The target is a DUF4279 domain-containing protein from Pseudomonadaceae.

Target sequence: MTSTVLVRLIVDTDSEKDMPATEVAAAVSRDFYHPEILDELIREVFNSALEKRYVAQISGLKKLKPEVGVSIRSDEGIRPSFHLSWETLCLISEAGAELDFDPYVF

Starting nanobody, numbered sequentially along the chain: QVQLQESGGGLVQAGGSLRLSCAVSGIDLRGYRTYWYRQAPGKQRELVAIIPLGDYIDYADSAKGRFTISRDNTKNTVYLQMDNLKPEDTAVYYCNAKRRSLSYWGQGTQVTVSS

The two are predicted to dock like this:
């Protein structure tokens, strides 16, 4: 019985097909969860995108319709708290990213 | 128009196997979290398996080791392989795809496991 968290940076890339190609640019997970860790994980996926040269700077992600997806496996009877610092909100805004939050329970 | 269509349900004896399919049109599943749920009569719908990221897969304890969720991106289809079926697996099985504020459901396929 453990809570876990998965953070993904999802982007749309160019495609010759009628539908845009969707790609996970970076993902990170932990086998534990507390609300303070979200800032670290979100920063980590954005840093990974820079390291992988998806973009030269964070603002370049805007054209890729970025989404930060957060999935949390919750233990039964525990409601996960959610919190982002001002700095993290600024980072998400600079990237032009949306935030998608999906806690799930078995 | 988005459509999720489950198939592959039916009647099977305990110990048997079934493979459920969820054929999807109108969206590209690669960007979606995909789920299999089930609901037995008189019970709440429960999560059975999830693909939150292509390489990350998770299962309910009751399904672990017996069920396998997978996705074929060329067919835009999600599968649930169910092995060593038990009478308590009897339920309507639903697929669900979520992204952002969007959530799409299939209509369900009945699985009945007899003793």
């Amino acid at each position: 019985m453990t809570s876990t968290v998965l953070v993904r940076l999802i982007v749309d890339t160019d495609s010759e097909k009628d539908m845009p190609a969707t790609e996970v640019a970076a993902a990170v997970s932990r086998d534990f969860y507390h609300p303070e860790i979200l800032d670290e994980l979100i920063r980590e996926v954005f840093n990974s995108a820079l390291e992988k040269r998806y973009v030269a700077q964070i603002s370049g992600l805007k054209k890729l319709k970025p989404e930060v997806g957060v999935s949390i496996r919750s233990d039964e009877g525990i409601r996960p708290s959610f919190h982002l610092s001002w700095e993290t909100l600024c980072l998400i805004s600079e990237a032009g990213a949306e935030l998608d939050f999906d806690p799930y329970v078995f | 128009q988005v459509q999720l269509q489950e198939s592959g349900g039916g009647l099977v004896q305990a110990g048997g196997s079934l493979r459920l399919s969820c054929a999807v049109s109108g969206i590209d599943l690669r960007g979606y979290r995909t789920y299999w749920y089930r609901q037995a009569p008189g019970k709440q719908r429960e999560l059975v398996a999830i693909i939150p990221l292509g390489d990350y897969i998770d299962y309910a304890d009751s399904a672990k080791g017996r069920f396998t969720i997978s996705r074929d991106n060329t067919k835009n289809t999600v599968y649930l392989q169910m092995d060593n079926l038990k009478p308590e697996d009897t339920a309507v099985y639903y697929c669900n795809a979520k992204r952002r504020s969007l959530s799409y459901w299939g209509q369900g396929t009945q699985v009945t496991v007899s003793s």

All structures and binding changes here come from a computational model's prediction of each variant's interface, not from measurement.

Step 1, G26N + I27V + R33W, is predicted to destabilize the complex relative to the starting design. In CDR1, binder R33 forms salt bridges with target D100 and D102, although it sits near the like charge of target R8. Tryptophan lies against target R8, S71 and D102 but cannot pair with the acids, which may account for the loss. Binder positions 26 and 27 make little contact before or after.

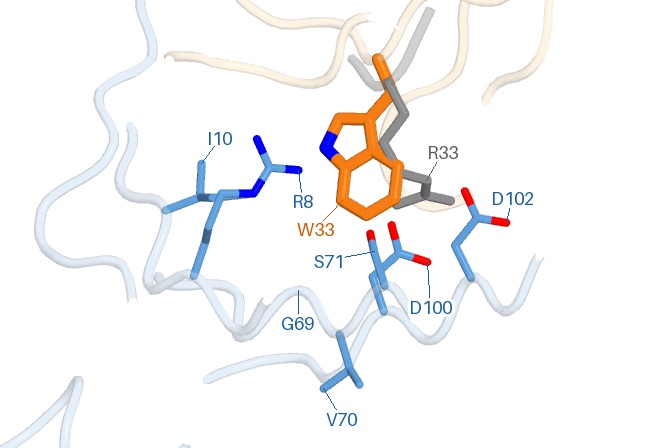
R33W, with the old side chain in gray, the new one in orange, and target residues including R8, D100 and D102 in blue. The close-ups each come from a single predicted structure, whose polar contacts are dashed; the text follows the consensus of the predictions, so the two can differ.

Step 2, G26M + Y56I + R99F, is strongly disfavored by the calculation. In the starting design, Y56 in CDR2 rests on target L6, and R99 in CDR3 bridges target D12 and E67. The variant cannot be placed reliably, so its contacts are unknown, but putting an uncharged ring between those acids is a plausible cause.

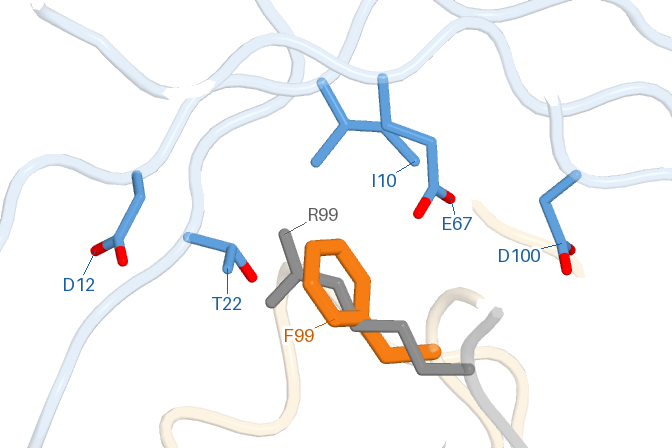
R99F near target D12, T22 and E67.

In step 3, I50Y + Y59N + R100K, the modelled interface deteriorates sharply, leaving no dependable binding geometry. Binder I50 originally sits against target Y104, while Y59 only grazes the target. Binder R100 pairs with target E67 and E98. Lysine preserves that positive charge, so crowding by the larger tyrosine at 50 is a reasonable suspect, though no change is isolated.

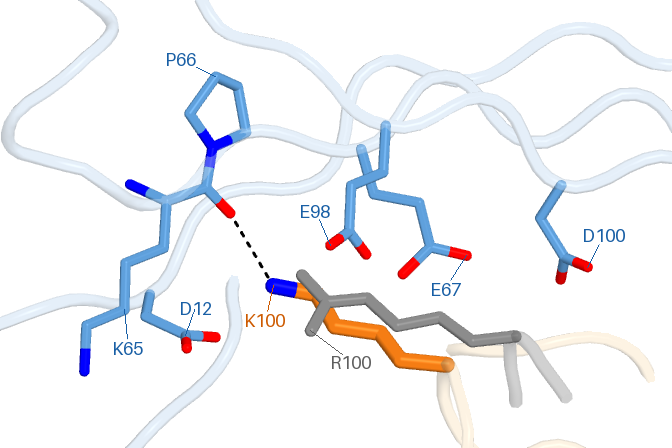
R100K near target E67, E98 and D100.

Step 4, I27V + G31N + R99S, is predicted to destabilize the complex severely, and the binder's placement becomes uncertain. Binder I27 and G31 only brush target M19 and T22, respectively. The likelier cause is serine at 99, which has neither the reach nor the charge to engage target D12 and E67 as arginine does.

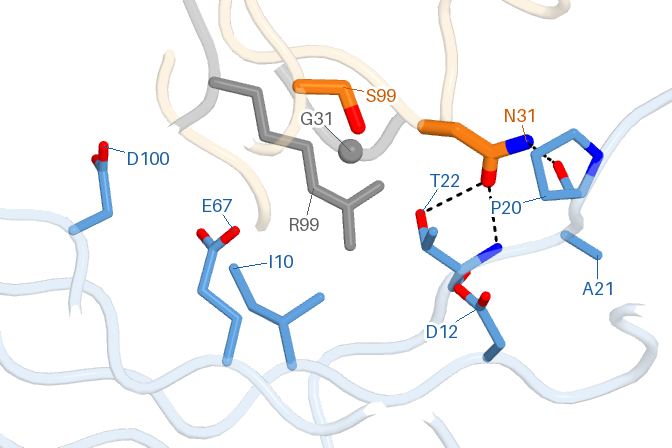
G31N + R99S with target D12, P20, T22 and E67.

With Y35W + I50Y + Y59H in step 5, the modelled interface deteriorates greatly. Binder Y35 originally hydrogen bonds to target D102, and tryptophan lacks its hydroxyl. Tyrosine at 50 again adds bulk beside target Y104. Either could disturb the fit against this target strand, but the variant's structure is too uncertain to tell.

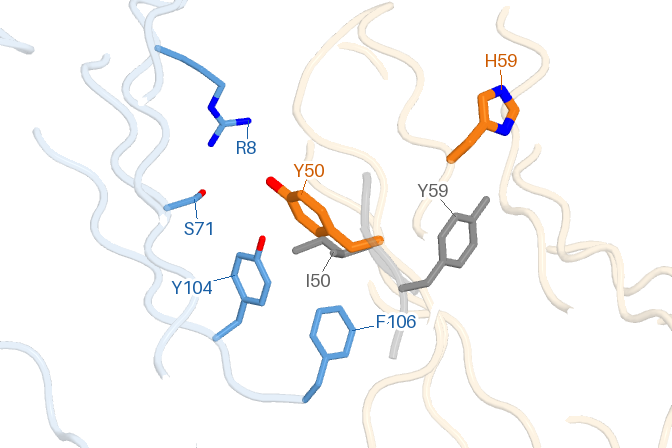
I50Y + Y59H, with the variant laid onto the earlier design's pose, near target Y104 and F106.

Step 6, G31L + R33P + P52I, leaves predicted stability about the same. Proline at 33 gives up the salt bridges to target D100 and D102, but still touches target R8 and no longer brings a positive charge near it. Binder L31 reaches target T22 and E23, and I52 lies against target L6 and R8. The added packing and relief of repulsion may offset the lost charge pairs.

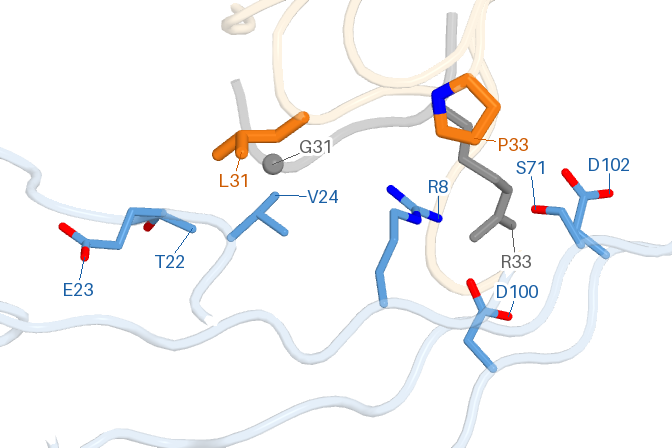
R33P + G31L with target R8, T22, E23 and D102.

Step 7, Y35D + P52E + L53S, is neither favored nor disfavored by the calculation. Binder E52 gains a salt bridge to target R8 and a hydrogen bond to target S71. Meanwhile, position 35 loses its bond to target D102, and S53 trades leucine's broad packing for a hydrogen bond to target R8. Gains and losses appear to cancel, and the starting design remains the running best.

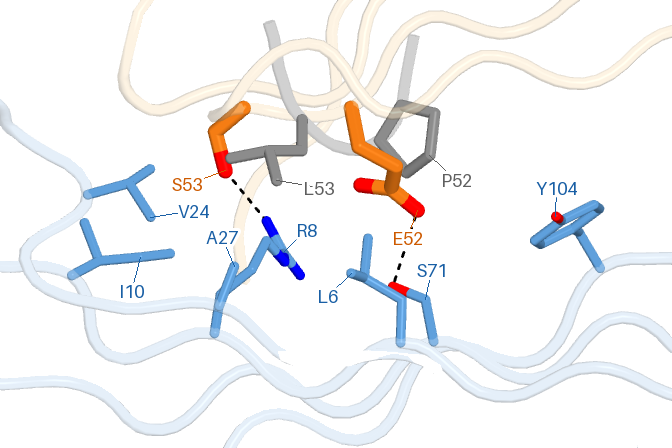
P52E + L53S with target L6, R8 and S71.

Step 8, P52F + L53I + Y56F, is predicted to stabilize the complex and becomes the running best. Where proline packed only against target L6, F52 spreads across target L6, R8, S71 and Y104. Binder I53 shifts to target I10 and makes a backbone hydrogen bond to R8, while F56 extends from target L6 to R8 and A27. Elsewhere, binder Y59 and D61 engage target R73. Fuller nonpolar coverage of the target's strands probably helps, though the credit belongs to the changes as a set.

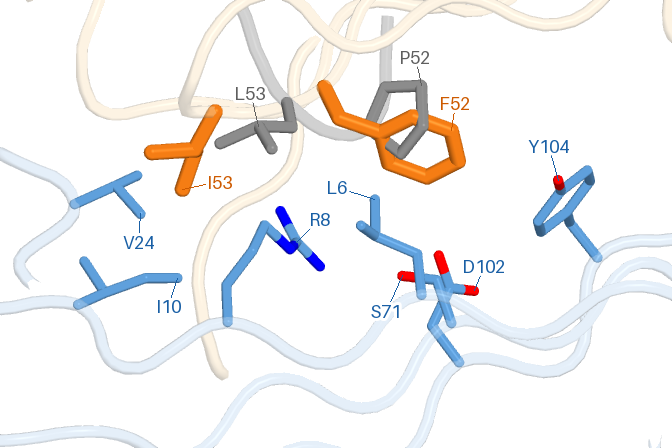
P52F + L53I with target L6, R8, I10, S71 and Y104.

After step 9, G31A + F56L + Y59F, the modelled interface is essentially unchanged, and the changes are not kept. Binder A31 adds packing against target T22, whereas the smaller L56 retains target L6 but loses R8 and A27. Binder F59 keeps the hydrogen bond to target R73, as expected for a backbone contact that needs no side-chain hydroxyl.

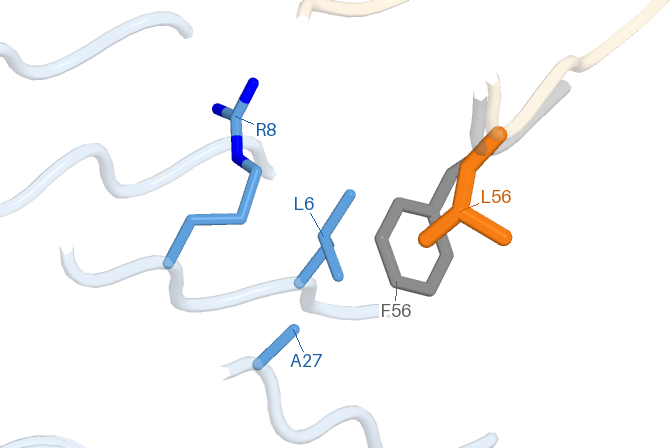
F56L beside target L6, R8 and A27.

With G31N + R33D + T34V in step 10, the modelled interface improves, giving a new running best. Reversing the charge at binder position 33 turns repulsion from target R8 into a salt bridge, at the price of the old acid pairings and a like charge near target D102. Binder N31 hydrogen bonds to target T22 and to the backbone of P20 and T22, where glycine hardly made contact. Both changes plausibly contribute, while V34 has no stable contact with the target.

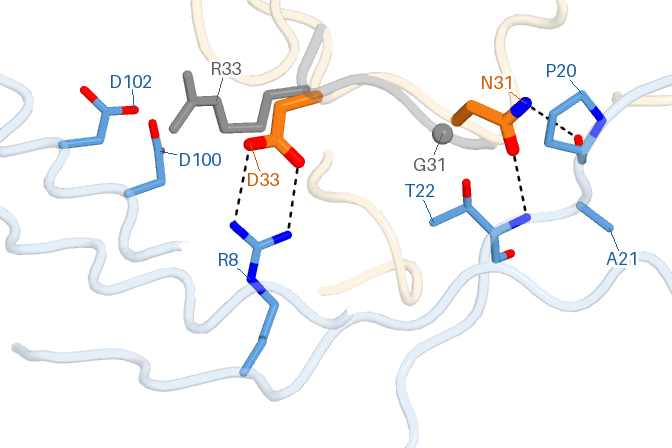
R33D + G31N with target R8, P20, T22 and D102.

Step 11, I50D + Y59T + R100L, is disfavored by the calculation. Binder D50 gains a salt bridge to target R73 but abandons isoleucine's packing against target Y104 and F106, and a carboxylate is probably a poor neighbor for those rings. Binder T59 also loses the backbone bond to target R73, and L100 lies against target E67 and E98 without pairing their charges, so the cost may be shared.

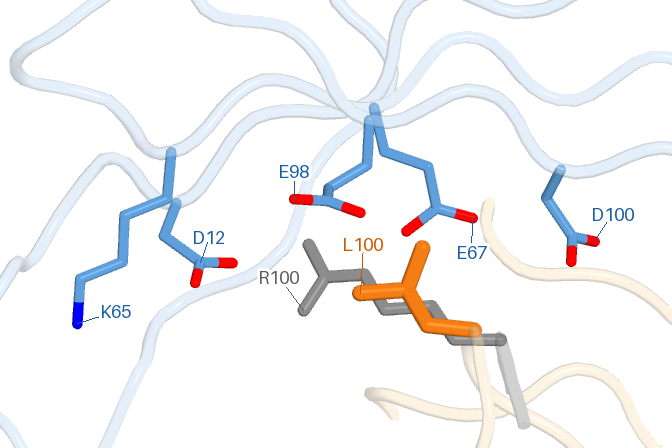
R100L near target K65, E67, E98 and D100.

Step 12, I50M + I53L + R100K, is predicted to destabilize the complex. Binder M50 keeps target Y104 but loses F106, and K100 keeps the salt bridge to target E98 but not to E67. Although L53 packs more widely, binder F52 slips off target L6 and S71, and R99 loses target D12. Together, these conservative changes seem to unsettle contacts beyond their own sites.

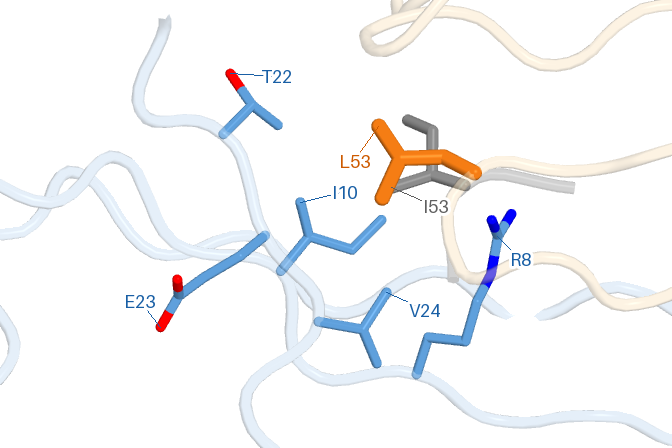
I53L with target R8, I10, T22 and E23.

In step 13, I50V + F52D + R99N, the modelled interface deteriorates drastically, and no trustworthy pose emerges. The changes shorten the side chain facing target Y104 and F106, replace the ring spanning the target's strands with a small acid, and remove the charge that pairs with target D12 and E67. The size of the drop resembles that in the earlier steps replacing binder R99.

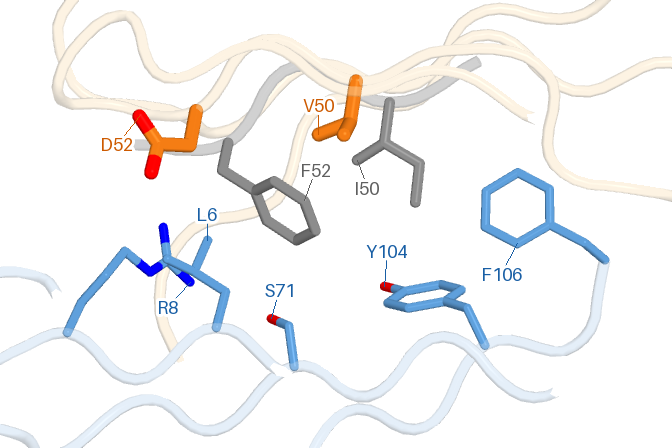
F52D + I50V near target L6, R8, Y104 and F106.

Step 14, I50V + F52K + F56W, is disfavored by the calculation. Binder K52 gains a salt bridge to target D102 and a hydrogen bond to S71, but loses target L6 and puts a positive charge beside R8. Binder V50 no longer reaches target F106, and W56 exchanges target R8 for V24. Repulsion and lost packing may outweigh the new polar contacts.

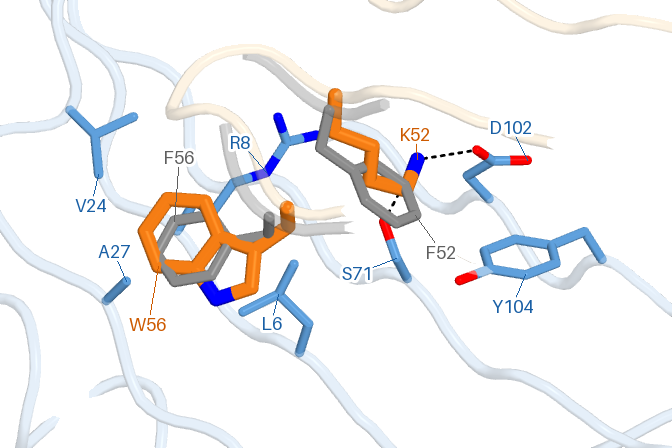
F52K + F56W with target L6, R8, V24 and D102.

Step 15, L29V + D33N + S103D, has no appreciable effect on predicted stability and is not carried forward. Binder N33 replaces the salt bridge to target R8 with a hydrogen bond while removing the like charge near target D102, which may be an even trade. Binder positions 29 and 103 stay out of contact, and N31 loses its bonds to the target backbone.

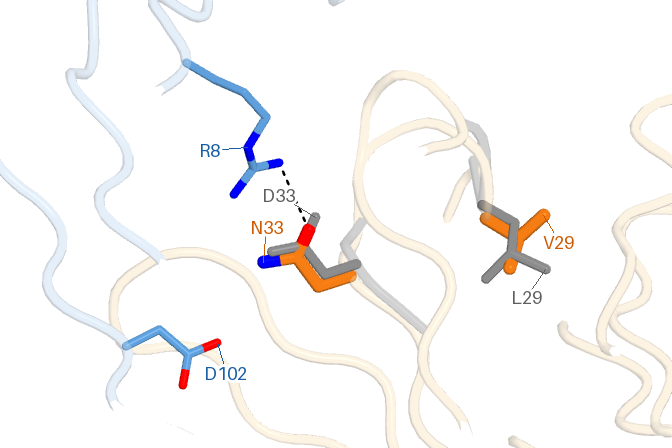
D33N + L29V with target R8 and D102.

Step 16, D33E + I50M + R99L, is predicted to destabilize the complex greatly. Binder L99 has no lasting contact where arginine engaged target D12, E67 and T22. Binder E33 keeps the same charge relationships as aspartate, and M50 again loses target F106. Losing R99 is the likeliest main cause, since every step that replaces it fares very poorly.

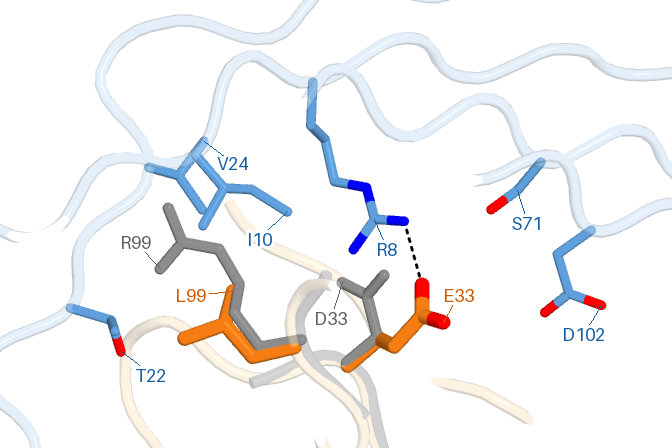
R99L + D33E, with the old binder laid onto the new pose, near target R8, T22 and D102.

Step 17, G26N + D28I + R100G, is favored by the calculation and becomes the running best. Binder G100 gives up the salt bridges to target E67 and E98 and the bond to the backbone of target K65, while N26 and I28 make no persistent contact. The contacts do not explain the gain. An effect on the shape or flexibility of the binder's loops is possible but unproven.

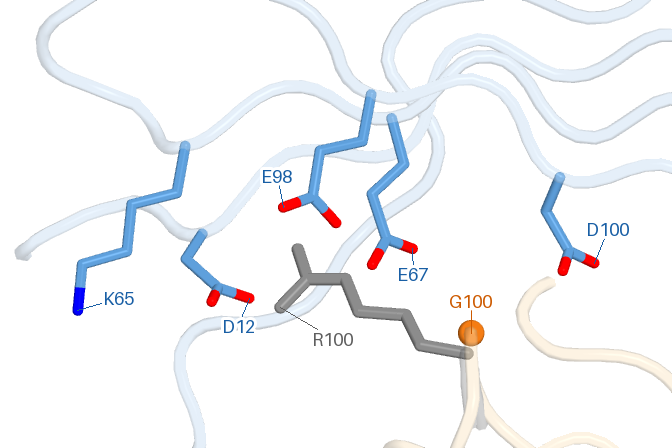
R100G near target K65, E67, E98 and D100.

The best design overall combines steps 8, 10 and 17, carrying G26N + D28I + G31N + R33D + T34V + P52F + L53I + Y56F + R100G. Its interface is modelled with confidence and is predicted to be far better than that of the starting design.

Final nanobody: QVQLQESGGGLVQAGGSLRLSCAVSNIILRNYDVYWYRQAPGKQRELVAIIFIGDFIDYADSAKGRFTISRDNTKNTVYLQMDNLKPEDTAVYYCNAKRGSLSYWGQGTQVTVSS

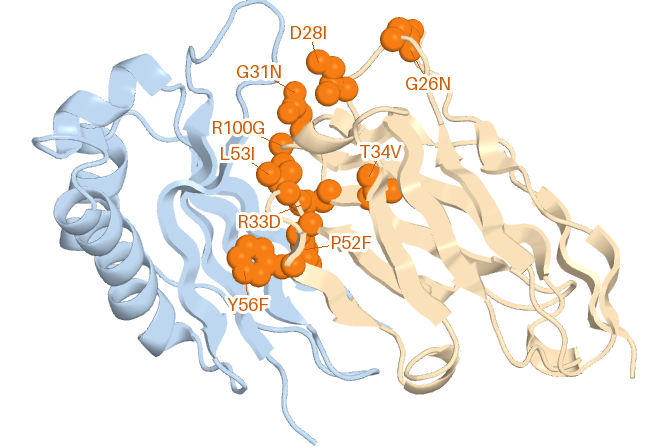
The whole final complex, with the target in pale blue, the binder in pale orange, and side chains that differ from the start as orange spheres.

Against this target, the predictions favor a binder that covers the exposed strands with nonpolar side chains and matches the nearby charges. In CDR2, that means phenylalanines at 52 and 56 over target L6 and R8, with I53 beside target I10. Binder I50, supported by framework L47 and A60, meets target Y104 and F106. Every variant with a larger, smaller, more flexible or charged residue at 50 is disfavored, although other changes always accompany it.

Among the polar contacts, the predictions most consistently favor arginine at binder position 99, between target D12 and E67. Its neighbor at 100 can be glycine, so a modelled salt bridge is not always worth keeping. Position 33 suits aspartate or asparagine facing target R8, and N31 supplies a hydrogen bond to target T22. The best design also retains binder Y35 against target D102, with binder D58, D61 and the backbone of Y59 around target R73. The calculations argue against removing the charge at 99, reshaping the side chain at 50, or placing a positive charge at 33 or 52 beside target R8.